# Mutating a nanobody against the ATP synthase epsilon chain

The target is the epsilon chain of bacterial ATP synthase, and the binder is a nanobody. Every structure and binding effect here is computed by a prediction model, and none comes from a laboratory test.

Target sequence: MSKIHIKVIQPTQIRIDKEYDHVIVPGVDGDFGISFDHTPFITKIRTGVLQLFQNNICEEYAIHDGFVTVENNVIKIVCDTIERKDEIDIVRAKASKERAEKRLKSSKENINFRRAEASLKKALVRLELNSK

Starting nanobody: QVQLVESGGGLVQPGGSLRLSCAASGSNTNFNIVGWYRQAPGEQRESVASMAIDGYTIYADSVKGRFTISRDNAKNTVALQMNSLKPEDTAVYYCHAKRLLPFRSEDYWGQGTQVTVSS

Folding the sequences together gives this model.
Amino acid sequence: MSKIHIKVIQPTQIRIDKEYDHVIVPGVDGDFGISFDHTPFITKIRTGVLQLFQNNICEEYAIHDGFVTVENNVIKIVCDTIERKDEIDIVRAKASKERAEKRLKSSKENINFRRAEASLKKALVRLELNSK
Amino acid sequence: QVQLVESGGGLVQPGGSLRLSCAASGSNTNFNIVGWYRQAPGEQRESVASMAIDGYTIYADSVKGRFTISRDNAKNTVALQMNSLKPEDTAVYYCHAKRLLPFRSEDYWGQGTQVTVSS
């Protein structure tokens, strides 16, 4: 079966550099699929779930904003944050949620409100991906 | 609330065919994955066939080439055409739908329909 190569690039590392049978990307205009011999294109990614299909198995990643390009059977995704479901540490996510909730309560008086809100959103995504 | 209702199960001889159908009802039936699972007595439920939102399909190795999953968007139905049936295909077949959200996944299951392949 012909494969398509995906590279998922973060500022600090190449997070994914592998071949897959099929990839579904959460584009800003809707979810779309990419297989071998897909037409070239570029689009923006929305917060959602990246699905990677290989050998009848689907791997799921939470991805937050970014860009995807497809050309010559290579998918390149550039993003800041991507997390695999089975890499989410539930204990750390609960602790991060508790810290963020504490900051939100105290930030009535503080300029760090946006940072606390962002931390809470990240913790909630991690907990949701690990619930069943 | 989403409901999934299977139909089309029954008793069939080896080498025969059956067509299972799953009707989805309720609000927001735009699922990321739909498919069929099966469970034989004393075994764990296993995936048989799945279809992603864009039409991409996955089949278990044991049914590839014999089973075909299809979708009718106008009727909100998913079907499983099962050909060249074998006794080992005997199981309760369950319709499954999954919706992927940024913060959670939602899984929906039908009640199951019995398929028995016996001479």
């Amino acid at each position: 079966m012909s494969k398509i190569h995906i590279k998922v690039i973060q500022p600090t590392q190449i997070r994914i550099d592998k071949e897959y049978d099929h990839v579904i990307v959460p584009g800003v205009d809707g979810d779309f699929g990419i297989s071998f011999d897909h037409t070239p294109f570029i689009t923006k990614i929305r917060t959602g779930v990246l699905q990677l299909f290989q050998n009848n198995i689907c791997e799921e990643y939470a991805i937050h904003d970014g860009f995807v390009t497809v050309e010559n059977n290579v998918i390149k995704i550039v993003c800041d944050t991507i997390e695999r479901k089975d890499e989410i540490d539930i204990v750390r996510a609960k602790a991060s949620k508790e810290r963020a909730e504490k900051r939100l309560k105290s930030s009535k008086e503080n300029i760090n409100f946006r940072r606390a809100e962002a931390s809470l959103k990240k913790a909630l995504v991690r907990l949701e991906l690990n619930s069943k | 609330q989403v409901q999934l209702v299977e139909s089309g199960g029954g008793l069939v001889q080896p080498g025969g065919s059956l067509r299972l159908s799953c009707a989805a009802s309720g609000s927001n039936t735009n699922f990321n994955i739909v498919g069929w699972y099966r469970q034989a007595p004393g075994e764990q439920r296993e995936s048989v066939a799945s279809m992603a939102i864009d039409g991409y399909t996955i089949y278990a190795d044991s049914v590839k080439g014999r089973f075909t999953i299809s979708r009718d968007n106008a009727k909100n139905t998913v079907a499983l055409q099962m050909n060249s049936l074998k006794p080992e295909d005997t199981a309760v077949y369950y319709c499954h739908a999954k919706r992927l959200l940024p913060f959670r996944s939602e899984d929906y299951w039908g009640q199951g329909t019995q398929v028995t392949v016996s001479s």

Numbering is sequential along each chain, with no antibody scheme, and all mutations are in the binder.

In the starting design, CDR1 hydrogen-bonds through Asn32 to target Asp31. CDR2 lies across target His22, Ile24 and Phe53, all in strands, and reaches Asn56 in a loop. CDR3 forms a salt bridge with target Glu60 and touches Thr47, Val49, Gln51, Val125 and Glu128. This design is the first running best.

## Alanine 52 to proline, aspartate 54 to glutamate, proline 102 to glycine

Ala52 grazes target Ile24 and Phe53, Asp54 hydrogen-bonds to target His22, and Pro102 rests on target Thr47. Do these mutations make a better or a worse predicted binder?

Result: A worse one, in a different pose. Pro52 meets target Leu104, Glu54 has no lasting partner, and Gly102 makes a backbone hydrogen bond with target Asn110. No single mutation can be blamed.

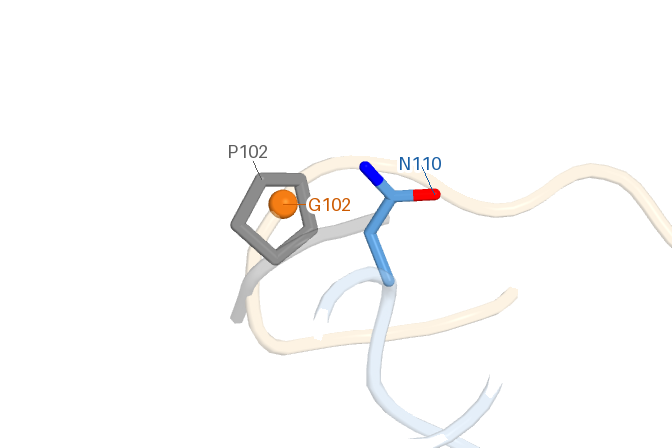
Proline 102 to glycine near target Asn110, with the old binder laid onto the new pose (old side chain gray, new orange, target blue). Dashes in these pictures mark polar contacts in a single prediction; the description keeps to bonds found in a majority of the models.

## Arginine 104 to valine

Arg104, in CDR3, lies against target Glu128. Should I expect valine to leave binding intact, or change it?

Result: Leave it intact, as predicted, so the running best stays. Val104 makes a backbone-mediated hydrogen bond to target Lys85. Arginine's charge appears dispensable.

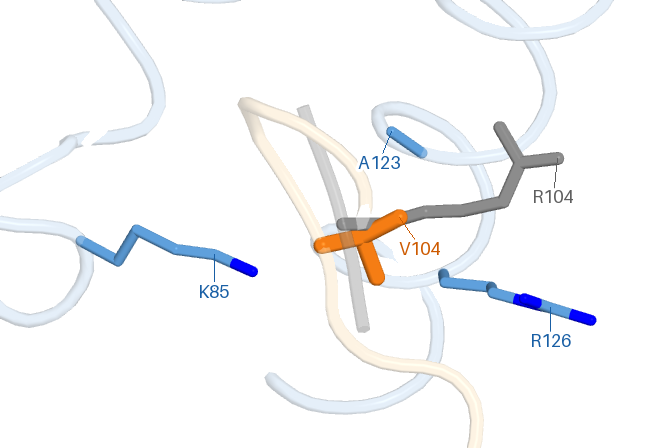
Arginine 104 to valine near target Lys85, Ala123 and Arg126, with the old binder laid onto the new pose.

## Aspartate 54 to histidine, lysine 98 to tyrosine, arginine 104 to valine

Asp54 bonds to target His22, Lys98 pairs with target Glu60, and Arg104 touches target Glu128. Can this variant out-bind the running best in the model?

Result: No, it falls far short and cannot be placed reliably. Valine 104 is tolerated alone, so suspicion falls on the charges lost at 54 and 98.

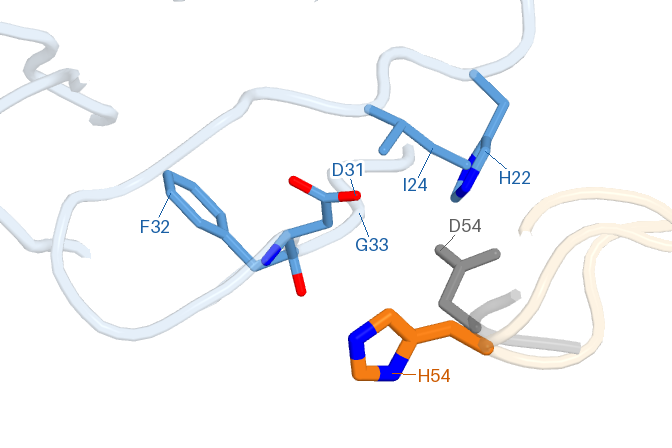
Aspartate 54 to histidine near target His22, Ile24 and Gly33, with the variant laid onto the earlier pose.

## Tyrosine 56 to glutamine

Tyr56, in CDR2, sits against target His22 and Phe53. Is the effect of glutamine on predicted affinity positive, negative, or null?

Result: Strongly negative, with no trustworthy pose. A flexible amide probably cannot replace a broad ring lying against aromatic neighbours.

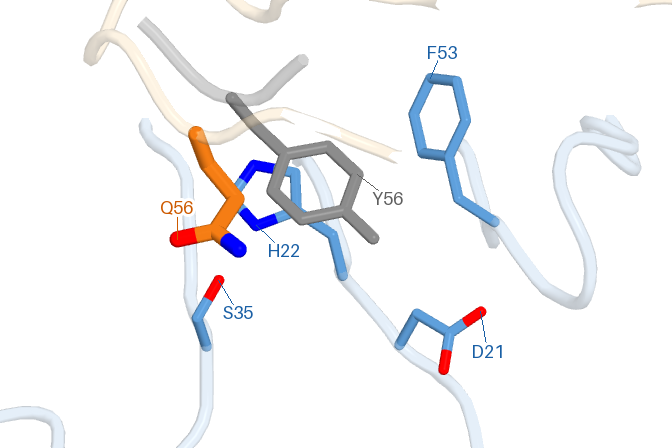
Tyrosine 56 to glutamine near target His22 and Phe53.

## Alanine 52 to valine, tyrosine 56 to asparagine, lysine 98 to histidine

Ala52 skims target Ile24 and Phe53, Tyr56 covers target His22 and Phe53, and Lys98 pairs with target Glu60. Is the variant a better or a worse predicted binder?

Result: A far worse one, and its placement is uncertain. Losing the tyrosine ring may be enough, though the other mutations could contribute.

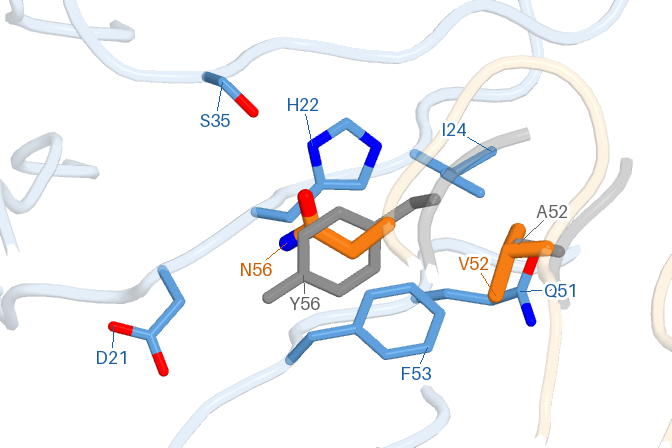
Tyrosine 56 to asparagine and alanine 52 to valine near target His22, Ile24 and Phe53, with the variant laid onto the earlier pose.

## Phenylalanine 103 to tyrosine

Phe103, in CDR3, leans on target Val125. Should I expect tyrosine to leave binding intact, or change it?

Result: Change it, for the better, in the model, and this becomes the running best. Tyr103 lies against target Leu129. Tyrosine keeps the ring and adds a hydroxyl, but this contact does not explain the gain.

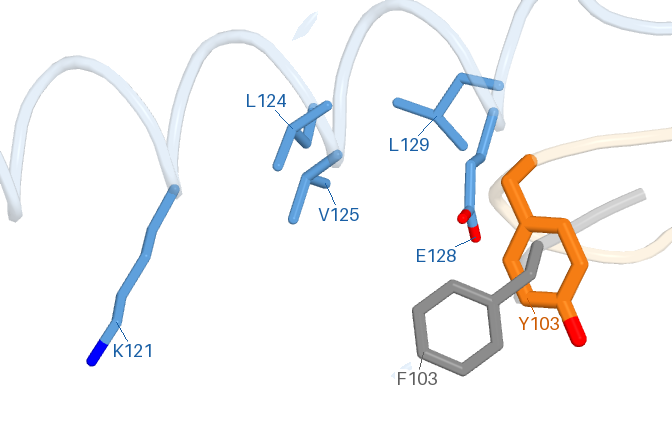
Phenylalanine 103 to tyrosine near target Val125, Glu128 and Leu129.

## Alanine 52 to methionine

Ala52, in CDR2, only just reaches target Ile24 and Phe53. Can the methionine variant out-bind the running best in the model?

Result: Yes, it can, and it is carried forward. Met52 settles against both residues, and binder Asp54 gains contact with target Gly33. The longer nonpolar side chain probably fills space that alanine leaves empty.

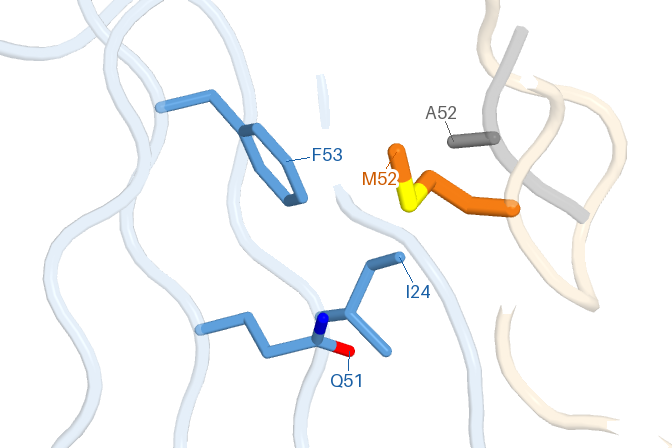
Alanine 52 to methionine near target Ile24, Gln51 and Phe53.

## Isoleucine 58 to leucine, tyrosine 59 to asparagine, leucine 101 to phenylalanine

Ile58 touches target Phe53 and Asn56, Tyr59 has a backbone hydrogen bond to that asparagine, and Leu101 has no regular partner. Is the effect on predicted affinity positive, negative, or null?

Result: Positive, and all three mutations join the running best. Leu58 and Asn59 keep the old contacts, while Phe101 adds a backbone-mediated hydrogen bond to target Lys85, in a helix. That bond may help, but the credit cannot be divided.

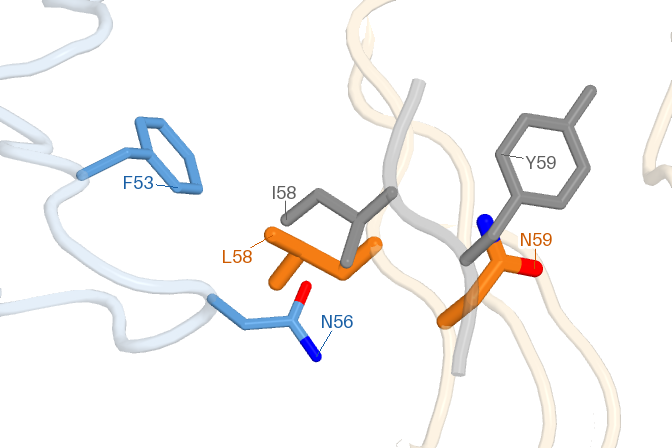
Isoleucine 58 to leucine and tyrosine 59 to asparagine near target Phe53 and Asn56.

## Tyrosine 56 to threonine

Tyr56 still rests on target His22 and Phe53. Does threonine make a better or a worse predicted binder?

Result: A far worse one. The nanobody adopts another pose, where Thr56 merely brushes target Lys121 and Leu124. The ring seems to anchor CDR2 on the strands.

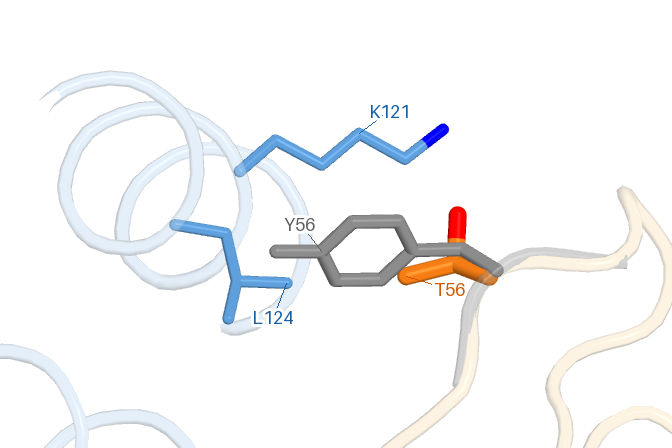
Tyrosine 56 to threonine near target Lys121 and Leu124, with the old binder laid onto the new pose.

## Leucine 58 to methionine

Leu58, in CDR2, contacts target Phe53 and Asn56. Should I expect methionine to leave binding intact, or change it?

Result: Leave it intact, by prediction, so leucine stays. Met58 keeps those contacts and also reaches target Ile57. Either nonpolar side chain seems adequate.

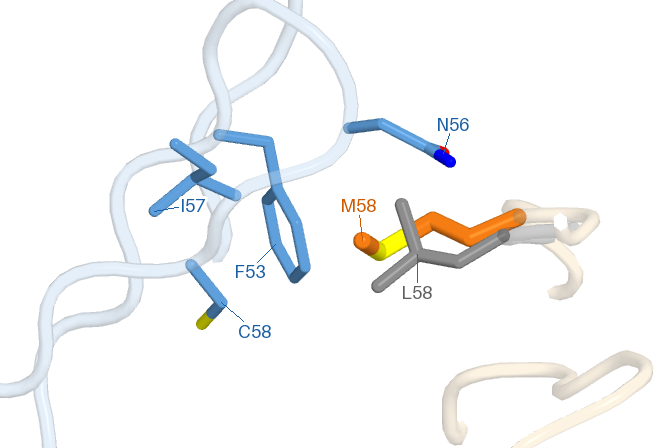
Leucine 58 to methionine near target Phe53, Asn56 and Ile57.

## Phenylalanine 101 to tyrosine

Phe101, in CDR3, has a backbone-mediated bond to target Lys85. Can the tyrosine variant out-bind the running best in the model?

Result: No, it ties and is not kept. The bond persists, and the added hydroxyl appears to contribute little.

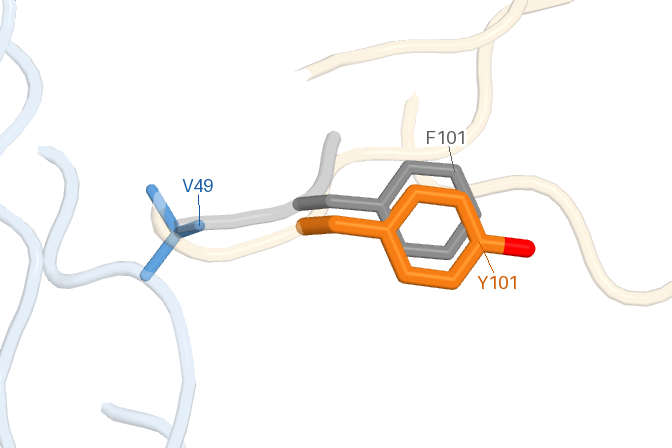
Phenylalanine 101 to tyrosine near target Val49.

## Methionine 52 to alanine, proline 102 to glycine, glutamate 106 to leucine

Met52 presses on target Ile24 and Phe53, Pro102 now sits on target Gly48, and Glu106 has no consistent partner. Is the effect on predicted affinity positive, negative, or null?

Result: Strongly negative. Ala52 keeps only target Phe53, Gly102 grazes target Val49 and Ala62, and Leu106 finds no partner. Binder Asn32 and Ile53 lose target Asp31, and binder Asp54 loses target Gly33, although binder Lys98 regains its salt bridge to target Glu60. Undoing the helpful methionine probably contributes, and glycine may loosen CDR3.

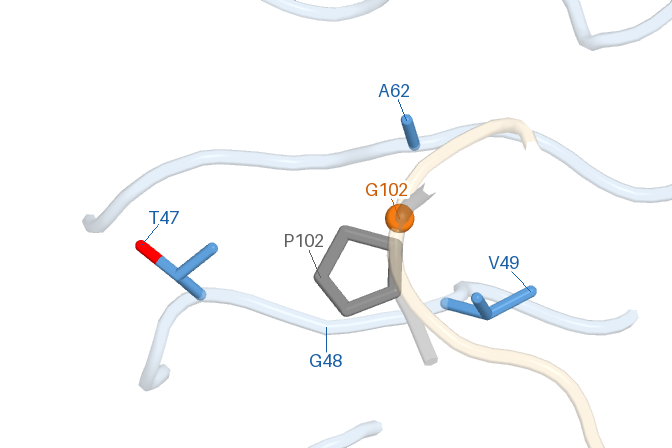
Proline 102 to glycine near target Gly48, Val49 and Ala62.

## Arginine 104 to tyrosine

Arg104 now only skims target Lys85. Does tyrosine make a better or a worse predicted binder?

Result: Neither; it stays comparable, and arginine remains. Tyr104 touches the same lysine just as lightly, suggesting a peripheral position.

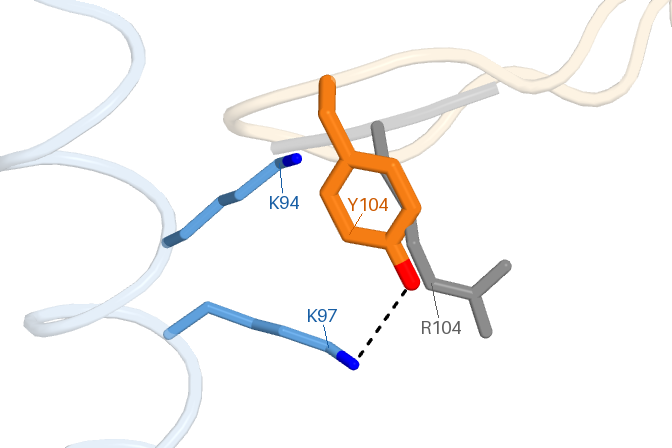
Arginine 104 to tyrosine near target Lys94 and Lys97.

## Proline 102 to serine

Pro102, in CDR3, lies against target Gly48. Should I expect serine to leave binding intact, or change it?

Result: Change it, much for the worse, in a prediction that yields no dependable pose. Proline's ring probably both stiffens the loop and fits closely over the glycine, which neither serine nor glycine would reproduce.

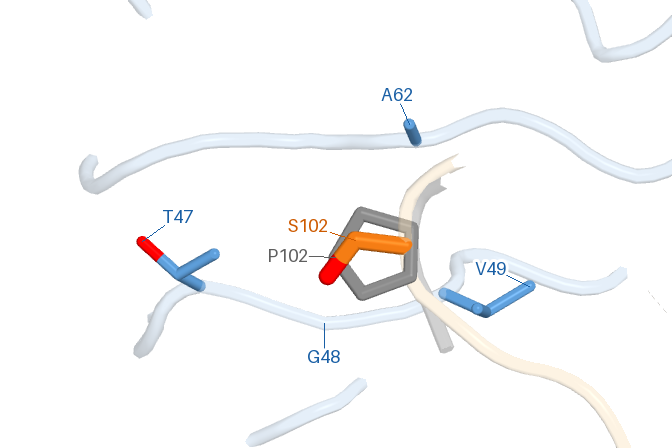
Proline 102 to serine near target Thr47, Gly48 and Val49.

## Tyrosine 56 to glycine, phenylalanine 101 to methionine, arginine 104 to methionine

Tyr56 covers target His22 and Phe53, while Phe101 bonds to target Lys85 and Arg104 brushes it. Can this variant out-bind the running best in the model?

Result: No, it falls far short, with no credible placement. Removing the side chain at 56 is the likeliest cause, given the single mutations there.

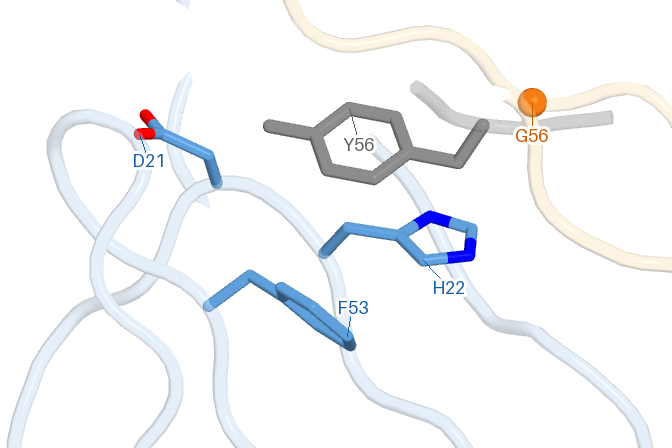
Tyrosine 56 to glycine near target Asp21, His22 and Phe53.

## Tyrosine 56 to lysine, asparagine 59 to serine, phenylalanine 101 to tyrosine

Tyr56 lies on target His22 and Phe53, and Asn59 and Phe101 have backbone-mediated bonds to target Asn56 and Lys85, respectively. Is the effect on predicted affinity positive, negative, or null?

Result: Strongly negative, and the pose shifts. Lys56 and Ser59 keep the old partners, but Tyr101 loses its bond and only grazes target Val49. Since tyrosine 101 is tolerated alone, lysine is the main suspect: a thin chain can touch the same residues without matching a ring's fit.

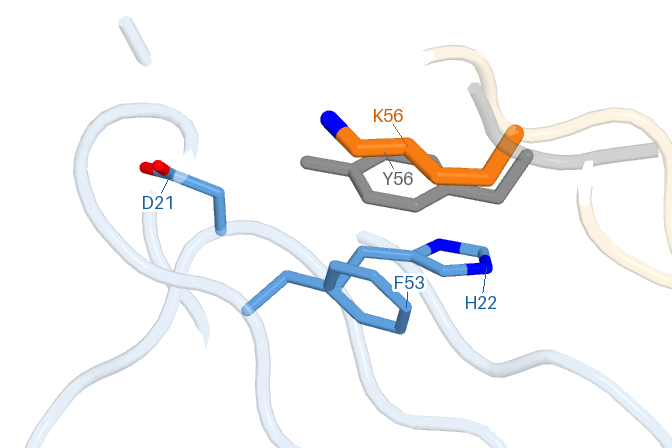
Tyrosine 56 to lysine near target Asp21, His22 and Phe53.

## Leucine 100 to phenylalanine

Leu100, in CDR3, nestles against target Val49, Gln51 and Glu60. Does phenylalanine make a better or a worse predicted binder?

Result: A worse one. Phe100 keeps those partners, but binder Phe101 loses its bond to target Lys85, and binder Pro102 slides from target Gly48 to Thr47. The bulkier ring seems to displace the loop.

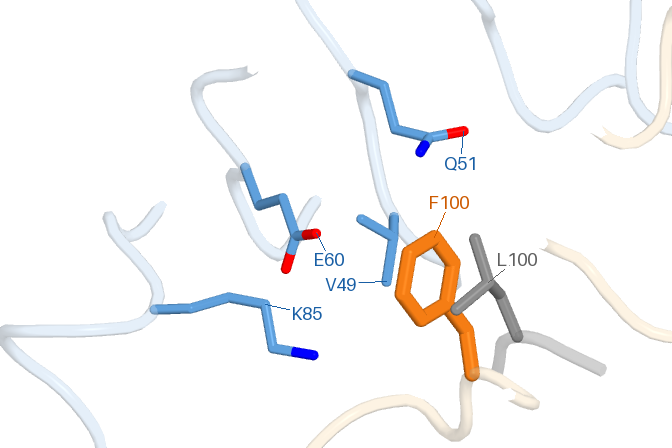
Leucine 100 to phenylalanine near target Val49, Gln51, Glu60 and Lys85.

## Isoleucine 33 to lysine

Ile33, in CDR1, lightly touches target Gln51. Should I expect lysine to leave binding intact, or change it?

Result: Leave it intact, as modelled, and isoleucine stays. Lys33 makes no lasting contact, so this position probably adds little.

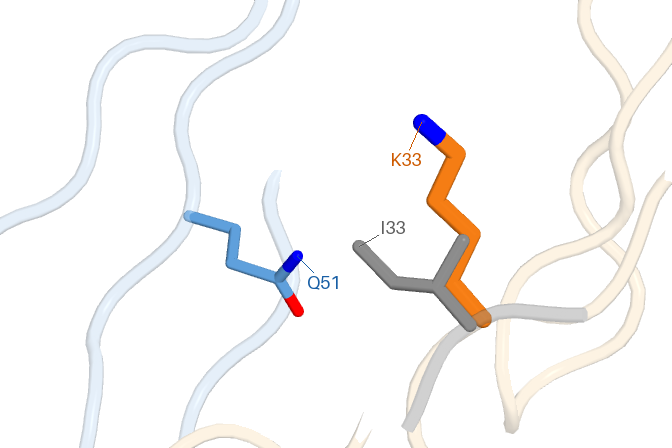
Isoleucine 33 to lysine near target Gln51.

## The final design and what this target wants

The overall best carries Met52, Leu58, Asn59, Phe101 and Tyr103. It is predicted to bind far better than the start, with a confidently modelled interface.

Final nanobody: QVQLVESGGGLVQPGGSLRLSCAASGSNTNFNIVGWYRQAPGEQRESVASMMIDGYTLNADSVKGRFTISRDNAKNTVALQMNSLKPEDTAVYYCHAKRLFPYRSEDYWGQGTQVTVSS

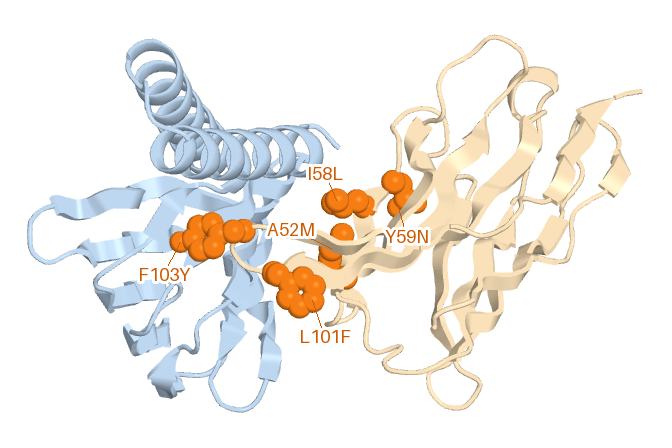
The final complex, with the target pale blue, the binder pale orange and the side chains that differ from the start as orange spheres.

In CDR2, the predictions favor nonpolar cover around target Phe53: tyrosine at 56, which also meets target His22, methionine at 52, which also meets target Ile24, and leucine or methionine at 58. Hydrogen bonds surround this patch, from binder Asn32 to target Asp31, binder Asp54 to target His22, and binder Asn59 to target Asn56, though these positions are never mutated alone.

In CDR3, they favor leucine at 100 over target Val49, Gln51 and Glu60, phenylalanine or tyrosine at 101, and proline at 102 over target Gly48. They prefer tyrosine at 103, which in the final model lies against target Ala62, His64 and Arg92 and hydrogen-bonds to target His64 and Glu83.

Binder positions 33 and 104 tolerate the substitutions tried alone. The predictions argue against small or flexible polar replacements for Tyr56, giving up Pro102, shrinking Met52 to alanine, or enlarging Leu100 to phenylalanine.